Client: The target is dihydrofolate reductase from a gammaproteobacterium.

Target sequence: MLPRNGTPLRGAIVAMTHDRVIGLDNGIPWHYPEDLRRFKQRTINSTVVMGRVTWESIGKRPLVNRRNIVISRHPLQNVEWYPDPDSALAQCESEDTWIIGGAQIYQATMDWITLLDITLVPDRIESDQAVCFPQIDENLWQLQSKTVLENSQLENRIYRK

Starting minibinder, 67 residues: DEDEEFKEFLYAIFDKMSPEQLDKLINLLFKKVKKAKKKKGKKKLYKKLKRILKILWNYYIYEVVLQ

The predicted pose of the binder on its target:
């Protein structure tokens, strides 16, 4: 699906509502195993970059068969970490890389990212604890594909700069 | 400590369950958490169920999806 013409991938992968909610501060907003399986298929054998909150949300366990990089202002044990996005991204210039969250990390890396892999979920989340994906400037990002996933509830969209 | 001991106990239980059983349990807990959130006087139950759901969901991601 993604071309590998000698230029490393600089992607972001995310599941979100139609109004860009990606999470809740204190909960799990939805459960779609088909999206999680797709996430594995897309990120396996690559590098994944995440913030400390996301690292903690996956239980502080590295995603297997992927290089795991965590952005944290403070030292972390048992994982490759860097204090800021620029330091982390400097380590990813020669390899396929997926930014996997959270919201602050997506925001800080948006200028570096050249491909968005977005799964739209049908849920509506109305909460003051909602966390959102950055606004997508459609003058900058061009829609490349739409795909309906396995159970037809979920639509995946690929955007490129 | 007690949180880590509780997590290890739950992981031992989850390790005996099939991926289909884990998925069904996640869906059941999701419903119970929503129900507990809406009821007054159920704040303690809500917090406990949410904690169990988080632990189970993290296990499922690691052992079923991302393995």
């Amino acid at each position: 699906m993604l071309p590998r013409n000698g230029t490393p991938l600089r992607g972001a992968i995310v599941a979100m509502t139609h109004d860009r909610v990606i999470g809740l501060d204190n909960g799990i907003p939805w459960h779609y195993p088909e999206d999680l399986r797709r996430f594995k298929q897309r990120t396996i054998n690559s590098t994944v970059v995440m913030g400390r909150v996301t690292w903690e949300s996956i239980g502080k366990r590295p995603l297997v068969n992927r290089r795991n990089i965590v952005i944290s202002r403070h030292p972390l044990q048992n994982v490759e970490w860097y204090p800021d996005p620029d330091s982390a991204l400097a380590q990813c210039e020669s390899e396929d890389t997926w930014i996997i969250g959270g919201a602050q990390i997506y925001q800080a890396t948006m200028d570096w990212i050249t491909l968005l892999d977005i799964t739209l979920v049908p849920d509506r989340i109305e909460s003051d604890q909602a966390v959102c994906f950055p606004q997508i400037d459609e003058n900058l990002w061009q829609l490349q594909s739409k795909t309906v996933l396995e159970n037809s509830q979920l639509e995946n969209r690929i955007y490129r700069k | 400590d007690e949180d880590e001991e509780f997590k290890e106990f739950l992981y031992a239980i989850f390790d005996k369950m099939s991926p289909e059983q884990l998925d069904k349990l996640i869906n059941l807990l999701f419903k119970k958490v929503k129900k507990a959130k809406k009821k007054k006087g159920k704040k303690k139950l809500y917090k406990k169920l949410k904690r169990i759901l988080k632990i189970l969901w993290n296990y499922y991601i690691y052992e079923v999806v991302l393995q």

What is the site like?

Consultant: It spans target loops and helices around Leu24 to Lys40 and Glu56 to Arg66, mixing nonpolar and charged residues. All structures and outcomes here are computed, not measured.

Client: The start, our first reference, has no reliable docking position, so its contacts are unknown. How does lysine in place of Asp23, in binder helix 2, alter the interaction?

Consultant: The predicted interaction is diminished. This variant doesn't dock reliably either, so contacts can't explain why.

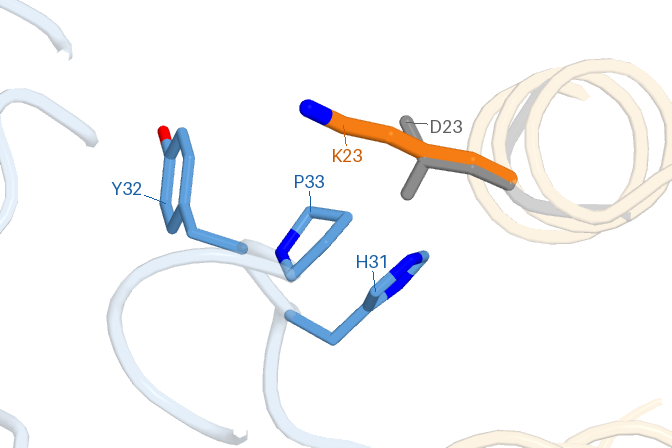
Lysine (orange) in place of Asp23 (gray, overlaid from the old binder), with target His31, Tyr32 and Pro33 in blue. Here and below, any dashes link polar atoms that lie close in one sampled model; the description keeps to bonds found in a majority of the models.

Client: Are serine in place of Leu22, phenylalanine in place of Lys54 and glutamate in place of Tyr62 a help, a hindrance or neither?

Consultant: A predicted hindrance, again with no trustworthy placement to interpret.

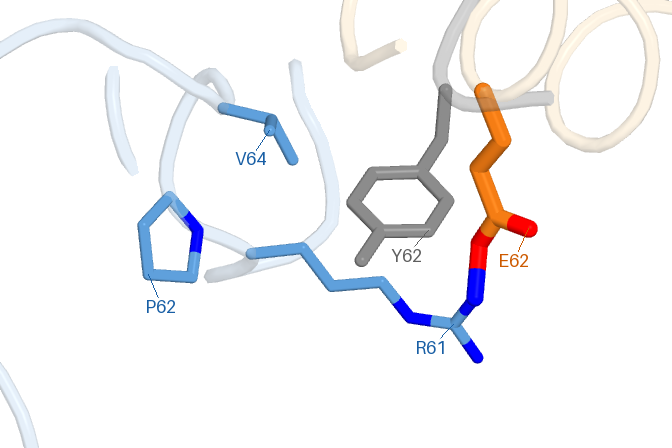
Glutamate in place of Tyr62, with target Arg61, Pro62 and Val64.

Client: Does binding rise with glutamate in place of Leu66, in helix 3?

Consultant: Yes, predicted binding rises greatly, making this the reference. The binder now docks: Glu66 forms a salt bridge with target Arg66, hydrogen-bonds to target Val64's backbone and rests against target Lys40. A negative charge probably anchors it in this positive patch.

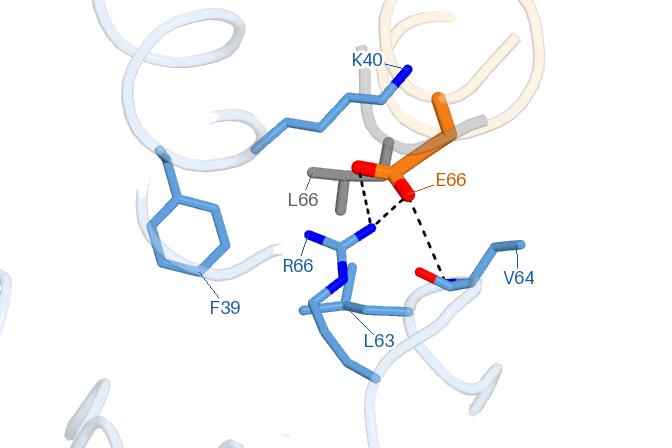
Glutamate in place of Leu66, with target Lys40, Val64 and Arg66.

Client: How do leucine in place of Tyr60 and histidine in place of Glu66 change affinity? Tyr60 lies against target His31, Pro33 and Leu36.

Consultant: They probably lower it sharply, and the modelled docking becomes unreliable. Either mutation could be responsible.

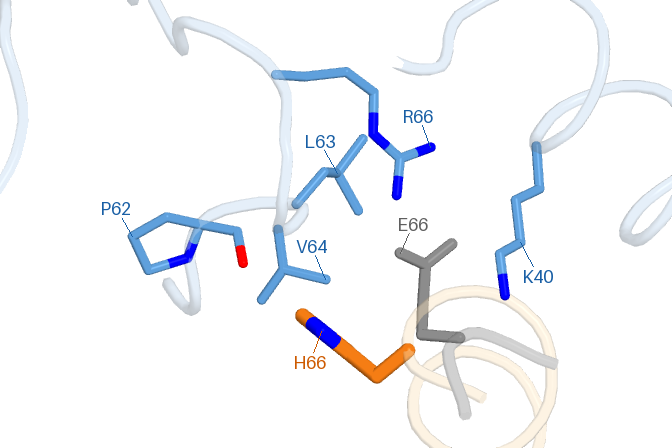
Histidine in place of Glu66, with target Lys40, Val64 and Arg66.

Client: How do asparagine in place of Asp23 and tyrosine in place of Ile26 alter the interaction? Both originals meet target His31, Asp23 by hydrogen bond.

Consultant: The modelled interaction is greatly diminished. Tyr26 keeps touching target His31 and bonds to target Ile28's backbone, but Asn23 loses its hydrogen bond. That loss, or the larger ring shifting helix 2, may outweigh the added contacts.

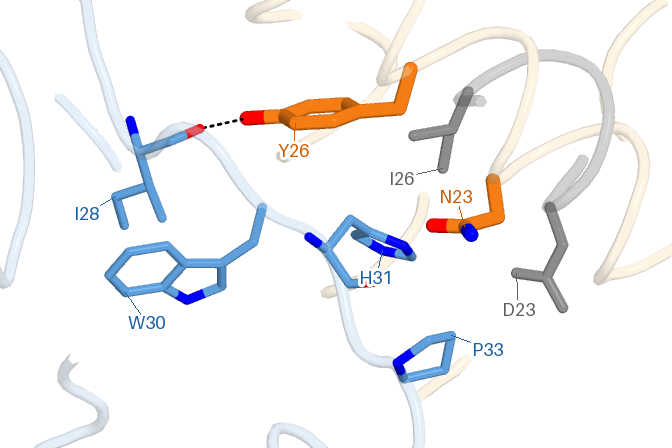
Tyrosine in place of Ile26 and asparagine in place of Asp23, with target Ile28 and His31.

Client: Your verdict on tryptophan in place of Tyr62 and glutamine in place of Glu66? Tyr62 bonds to the backbone of target Ile58 and Arg61 and touches target Leu63.

Consultant: A major predicted hindrance. Trp62 still covers that patch, while Gln66 trades the salt bridge with target Arg66 for a hydrogen bond. Lost charge and added bulk are both plausible causes.

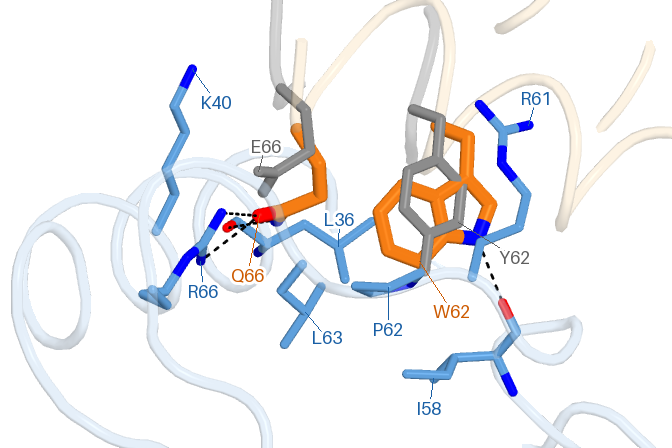
Glutamine in place of Glu66 and tryptophan in place of Tyr62, with target Arg61, Leu63 and Arg66.

Client: Does binding rise with just phenylalanine in place of Tyr62?

Consultant: No, predicted binding stays about flat, and the reference stands. The ring sits against target Ile58, Arg61 and Leu63 without the hydrogen bonds, suggesting the hydroxyl is dispensable.

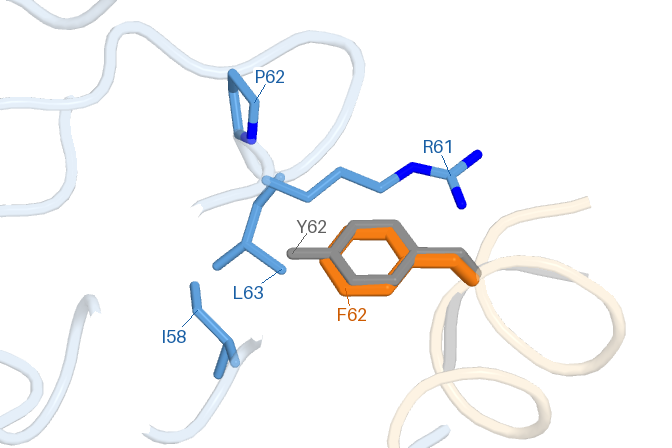
Phenylalanine in place of Tyr62, with target Ile58, Arg61 and Leu63.

Client: How does affinity change with threonine in place of Lys50 and tryptophan in place of both Val65 and Gln67? Lys50 bonds to target Asn26, Val65 touches target Leu36, Arg37 and Lys40, and Gln67's backbone bonds to that lysine.

Consultant: It is expected to drop steeply. Thr50 only grazes target Asn26, Trp65 keeps just a backbone bond to target Lys40, and Trp67 has no lasting contact. Tryptophan may be too big at 65, though that isn't isolated.

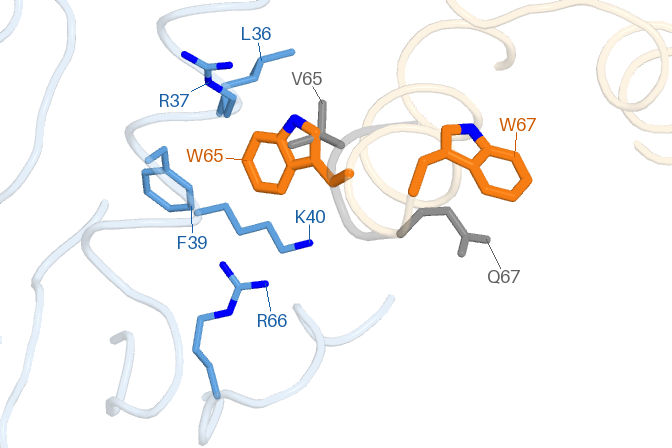
Tryptophan in place of Val65 and Gln67, with target Leu36, Arg37 and Lys40.

Client: What do isoleucine in place of Asn58 and phenylalanine in place of Tyr62 do to the interaction? Asn58 touches target Ile58 and bonds to the backbone of target Ser57 and Gly59.

Consultant: The predicted interaction is enhanced, and both mutations enter the reference. Binder Ile58 nestles against target Ile58 and Gly59, and Phe62 also reaches target Pro62. Since phenylalanine alone is neutral, isoleucine likely makes the difference by extending the nonpolar contact.

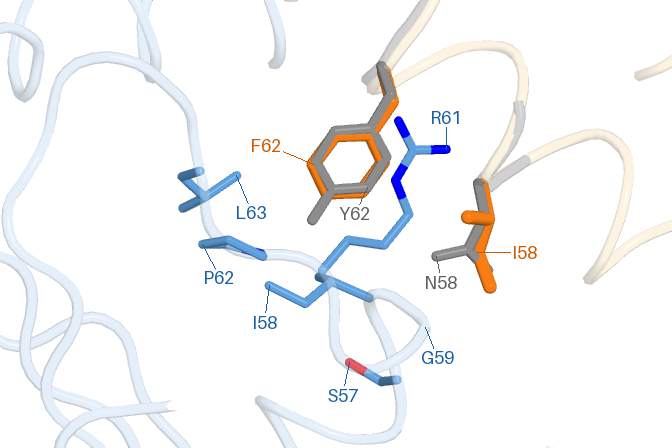
Phenylalanine in place of Tyr62 and isoleucine in place of Asn58, with target Ile58, Gly59 and Pro62.

Client: Do leucine in place of Ile58, arginine in place of Tyr60 and serine in place of Glu66 help or hinder?

Consultant: They are predicted to hinder. Leu58 loses target Gly59, Arg60 loses target Pro33 and Leu36 and approaches target Arg37, and Ser66 makes no salt bridge. Poorer packing, repulsion between arginines and the missing acid could all contribute.

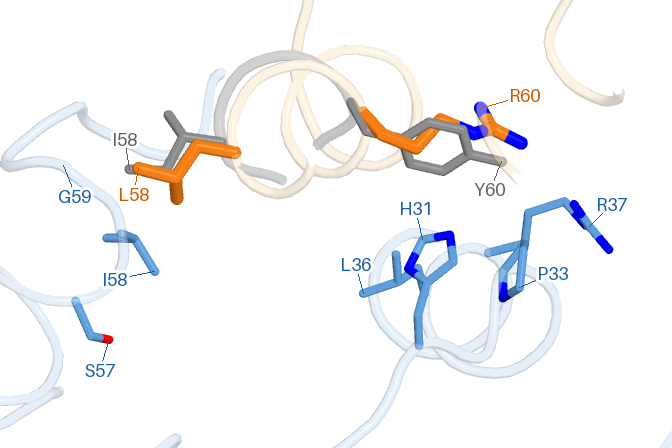
Arginine in place of Tyr60 and leucine in place of Ile58, with target His31, Arg37 and Ile58.

Client: Does binding rise with leucine in place of both Lys54 and Phe62? Lys54 only brushes target Ile28, Glu56 and Ser57.

Consultant: No, computed binding falls sharply. Leu54 meets target Ile28, but Leu62 keeps only target Arg61. Leucine is probably too small to cover the ring's patch.

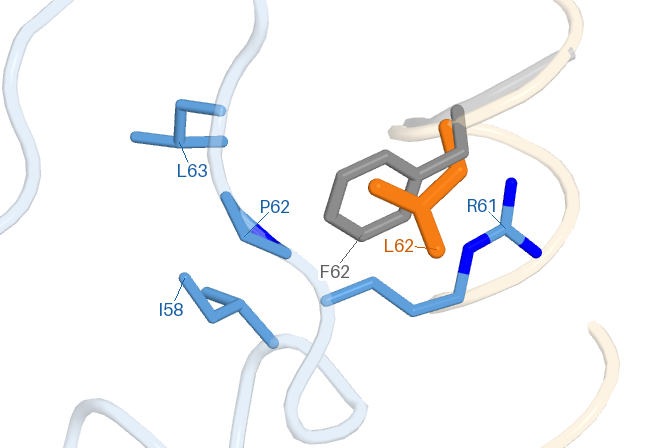
Leucine in place of Phe62, with target Ile58, Arg61, Pro62 and Leu63.

Client: How does leucine in place of Glu66, the partner of target Arg66, change affinity?

Consultant: It lowers predicted affinity greatly. Leucine touches target Lys40, but its side chain offers neither salt bridge nor hydrogen bond, which supports their role as an anchor.

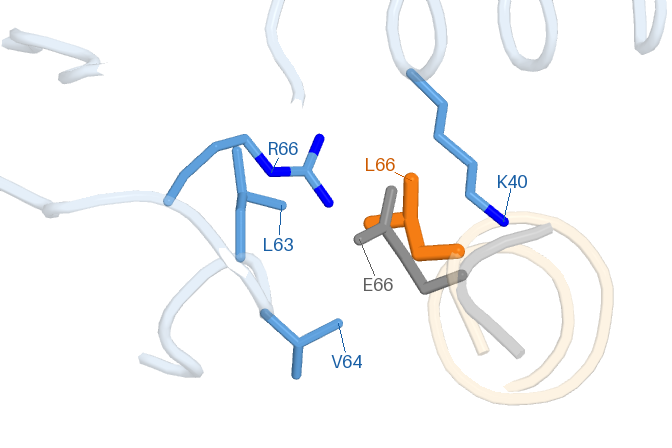
Leucine in place of Glu66, with target Lys40, Val64 and Arg66.

Client: How do threonine in place of Ser18, methionine in place of Phe30 and lysine in place of Trp57 alter the interaction? Ser18, in a loop, has no stable contact, Phe30 lies along target Ile28 to His31, and Trp57 touches target Ile28.

Consultant: The modelled interaction is enhanced, and this variant becomes the reference. Thr18 stays uninvolved, Met30 rests on target Trp30 and His31, and Lys57 bonds to the backbone of target Ile28 and Trp30. Its amine may suit the loop's carbonyls, but no single mutation can be credited.

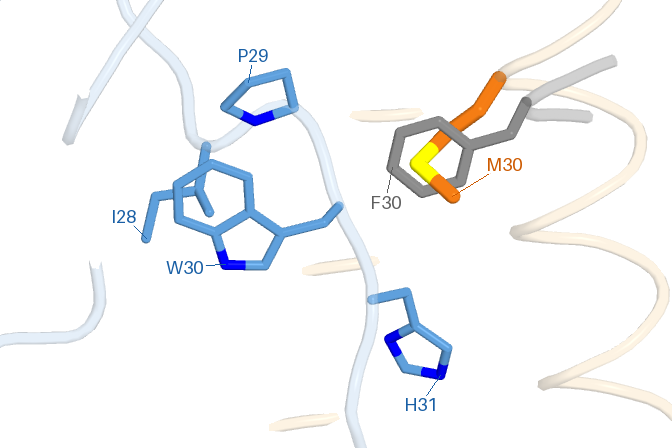
Methionine in place of Phe30, with target Ile28, Pro29, Trp30 and His31.

Client: Your verdict on glycine in place of Asp23 and phenylalanine in place of Val65? Asp23 bonds to target His31, and Val65 sits against target Leu36 and Lys40.

Consultant: A large predicted hindrance. Gly23 loses the bond, and Phe65 reaches target Pro33 while binder Tyr60 loses it. Glycine may loosen the helix, and the new ring may crowd Tyr60.

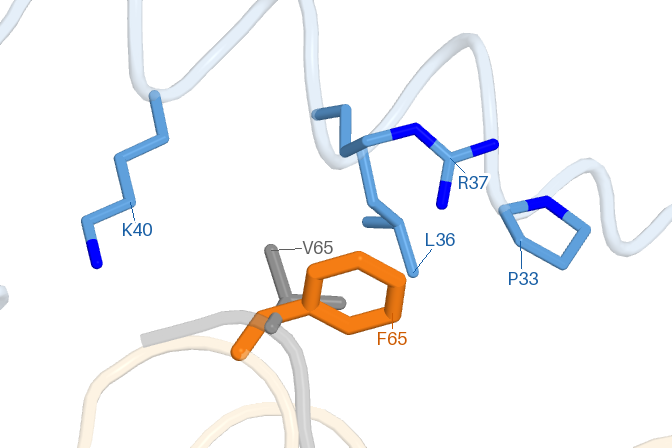
Phenylalanine in place of Val65, with target Pro33, Leu36, Arg37 and Lys40.

Client: Does binding rise with alanine in place of both Asp15 and Ile61, and glutamine in place of Glu63? Asp15 has no regular contact, Ile61 skims target Ile58 and Leu63, and Glu63 forms a salt bridge with target Arg61.

Consultant: No, predicted binding falls. Neither alanine engages the target, and Gln63 hardly reaches that arginine. The lost charge pair is one likely cause.

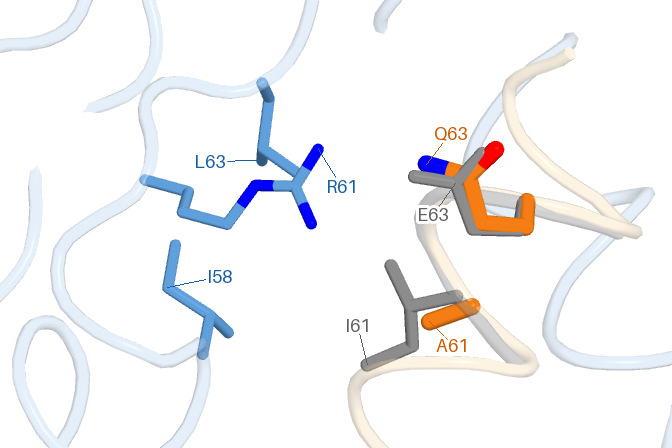
Glutamine in place of Glu63 and alanine in place of Ile61, with target Ile58, Arg61 and Leu63.

Client: How does histidine in place of Glu66, on its own, change affinity?

Consultant: It is expected to lower it. His66 touches target Lys40 and Val64 and hydrogen-bonds to target Arg66, apparently only a partial substitute for the salt bridge.

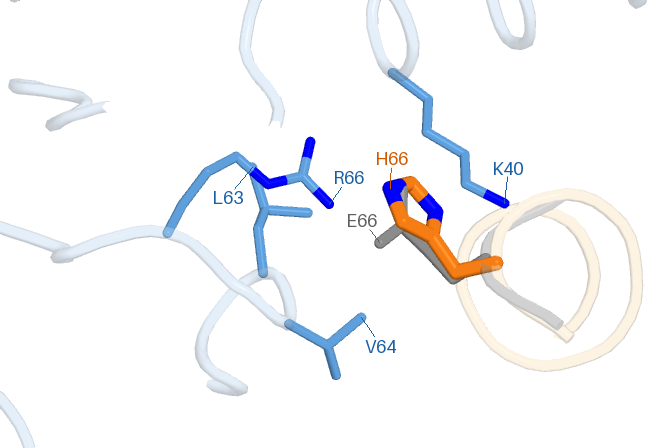
Histidine in place of Glu66, with target Lys40, Leu63, Val64 and Arg66.

Client: How do histidine in place of Tyr46, phenylalanine in place of Lys57 and glutamine in place of Val65 alter the interaction? Tyr46 hydrogen-bonds to target Asp25.

Consultant: The computed interaction is diminished. His46 loses that bond, Phe57 touches target Ile28 without lysine's bonds, and Gln65 shifts its packing from target Lys40 to Arg37. The missing hydrogen bonds may be the reason.

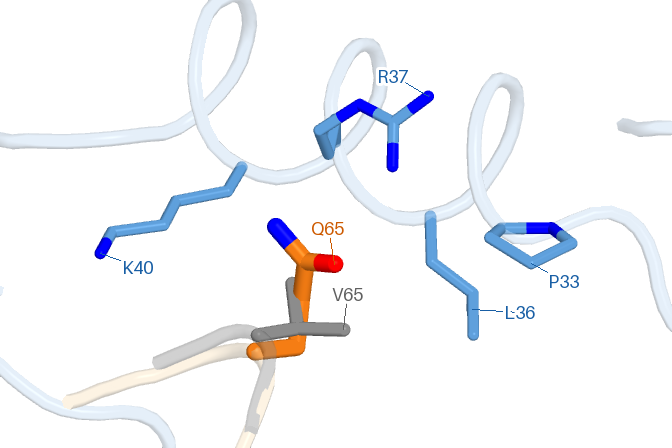
Glutamine in place of Val65, with target Leu36, Arg37 and Lys40.

Client: Are arginine in place of Lys7, glutamate in place of Phe62 and proline in place of Glu66 a help or a hindrance? Lys7, in helix 1, has no persistent contact.

Consultant: A severe predicted hindrance. Glu62 pairs with target Arg61, but binder Glu63 loses that partner and Arg7 brings a like charge near it. Pro66 makes only a backbone bond to target Lys40. Losing both the ring and the anchoring acid probably outweighs the new pair.

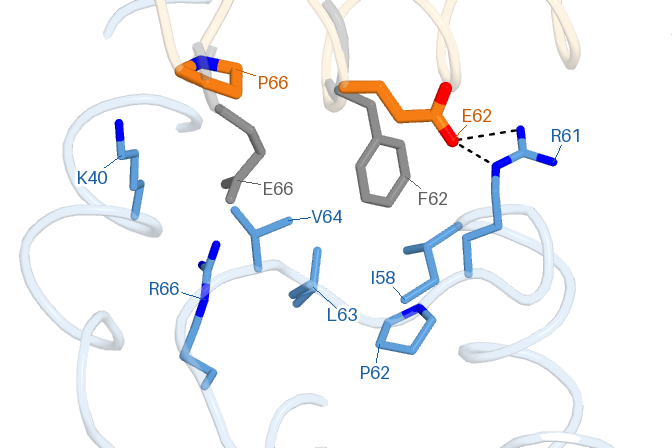
Glutamate in place of Phe62 and proline in place of Glu66, with target Lys40, Arg61 and Arg66.

Client: Which design is best overall?

Consultant: The reference carrying Thr18, Met30, Lys57, Ile58, Phe62 and Glu66. It is predicted to bind far better than the start, with a confidently modelled interface.

Its sequence: DEDEEFKEFLYAIFDKMTPEQLDKLINLLMKKVKKAKKKKGKKKLYKKLKRILKILKIYYIFEVVEQ

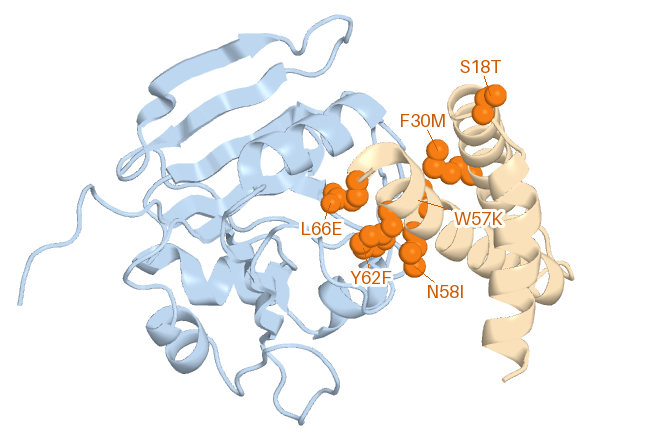
The final complex, with the target pale blue, the binder pale orange and side chains that differ from the start as orange spheres.

Client: What does this target want from a binder?

Consultant: The predictions favor an interface carried mainly by helix 3. The best evidence is for glutamate at binder position 66, facing target Arg66 and Lys40. They also favor phenylalanine or tyrosine at 62 and isoleucine at 58, covering the target from Ile58 to Leu63.

Less certainly, because the mutations come in groups, they favor binder Glu63 opposite target Arg61, binder Tyr60 and a compact Val65 against target Leu36, and binder Lys57 and Tyr46 as hydrogen-bond donors to the target loop from Asp25 to Trp30. On binder helix 2, Asp23, Ile26 and Met30 gather around target His31.

They disfavor removing the acid at 66, along with variants that lose the ring at 62, add bulk at 65 or put positive charge near target Arg37.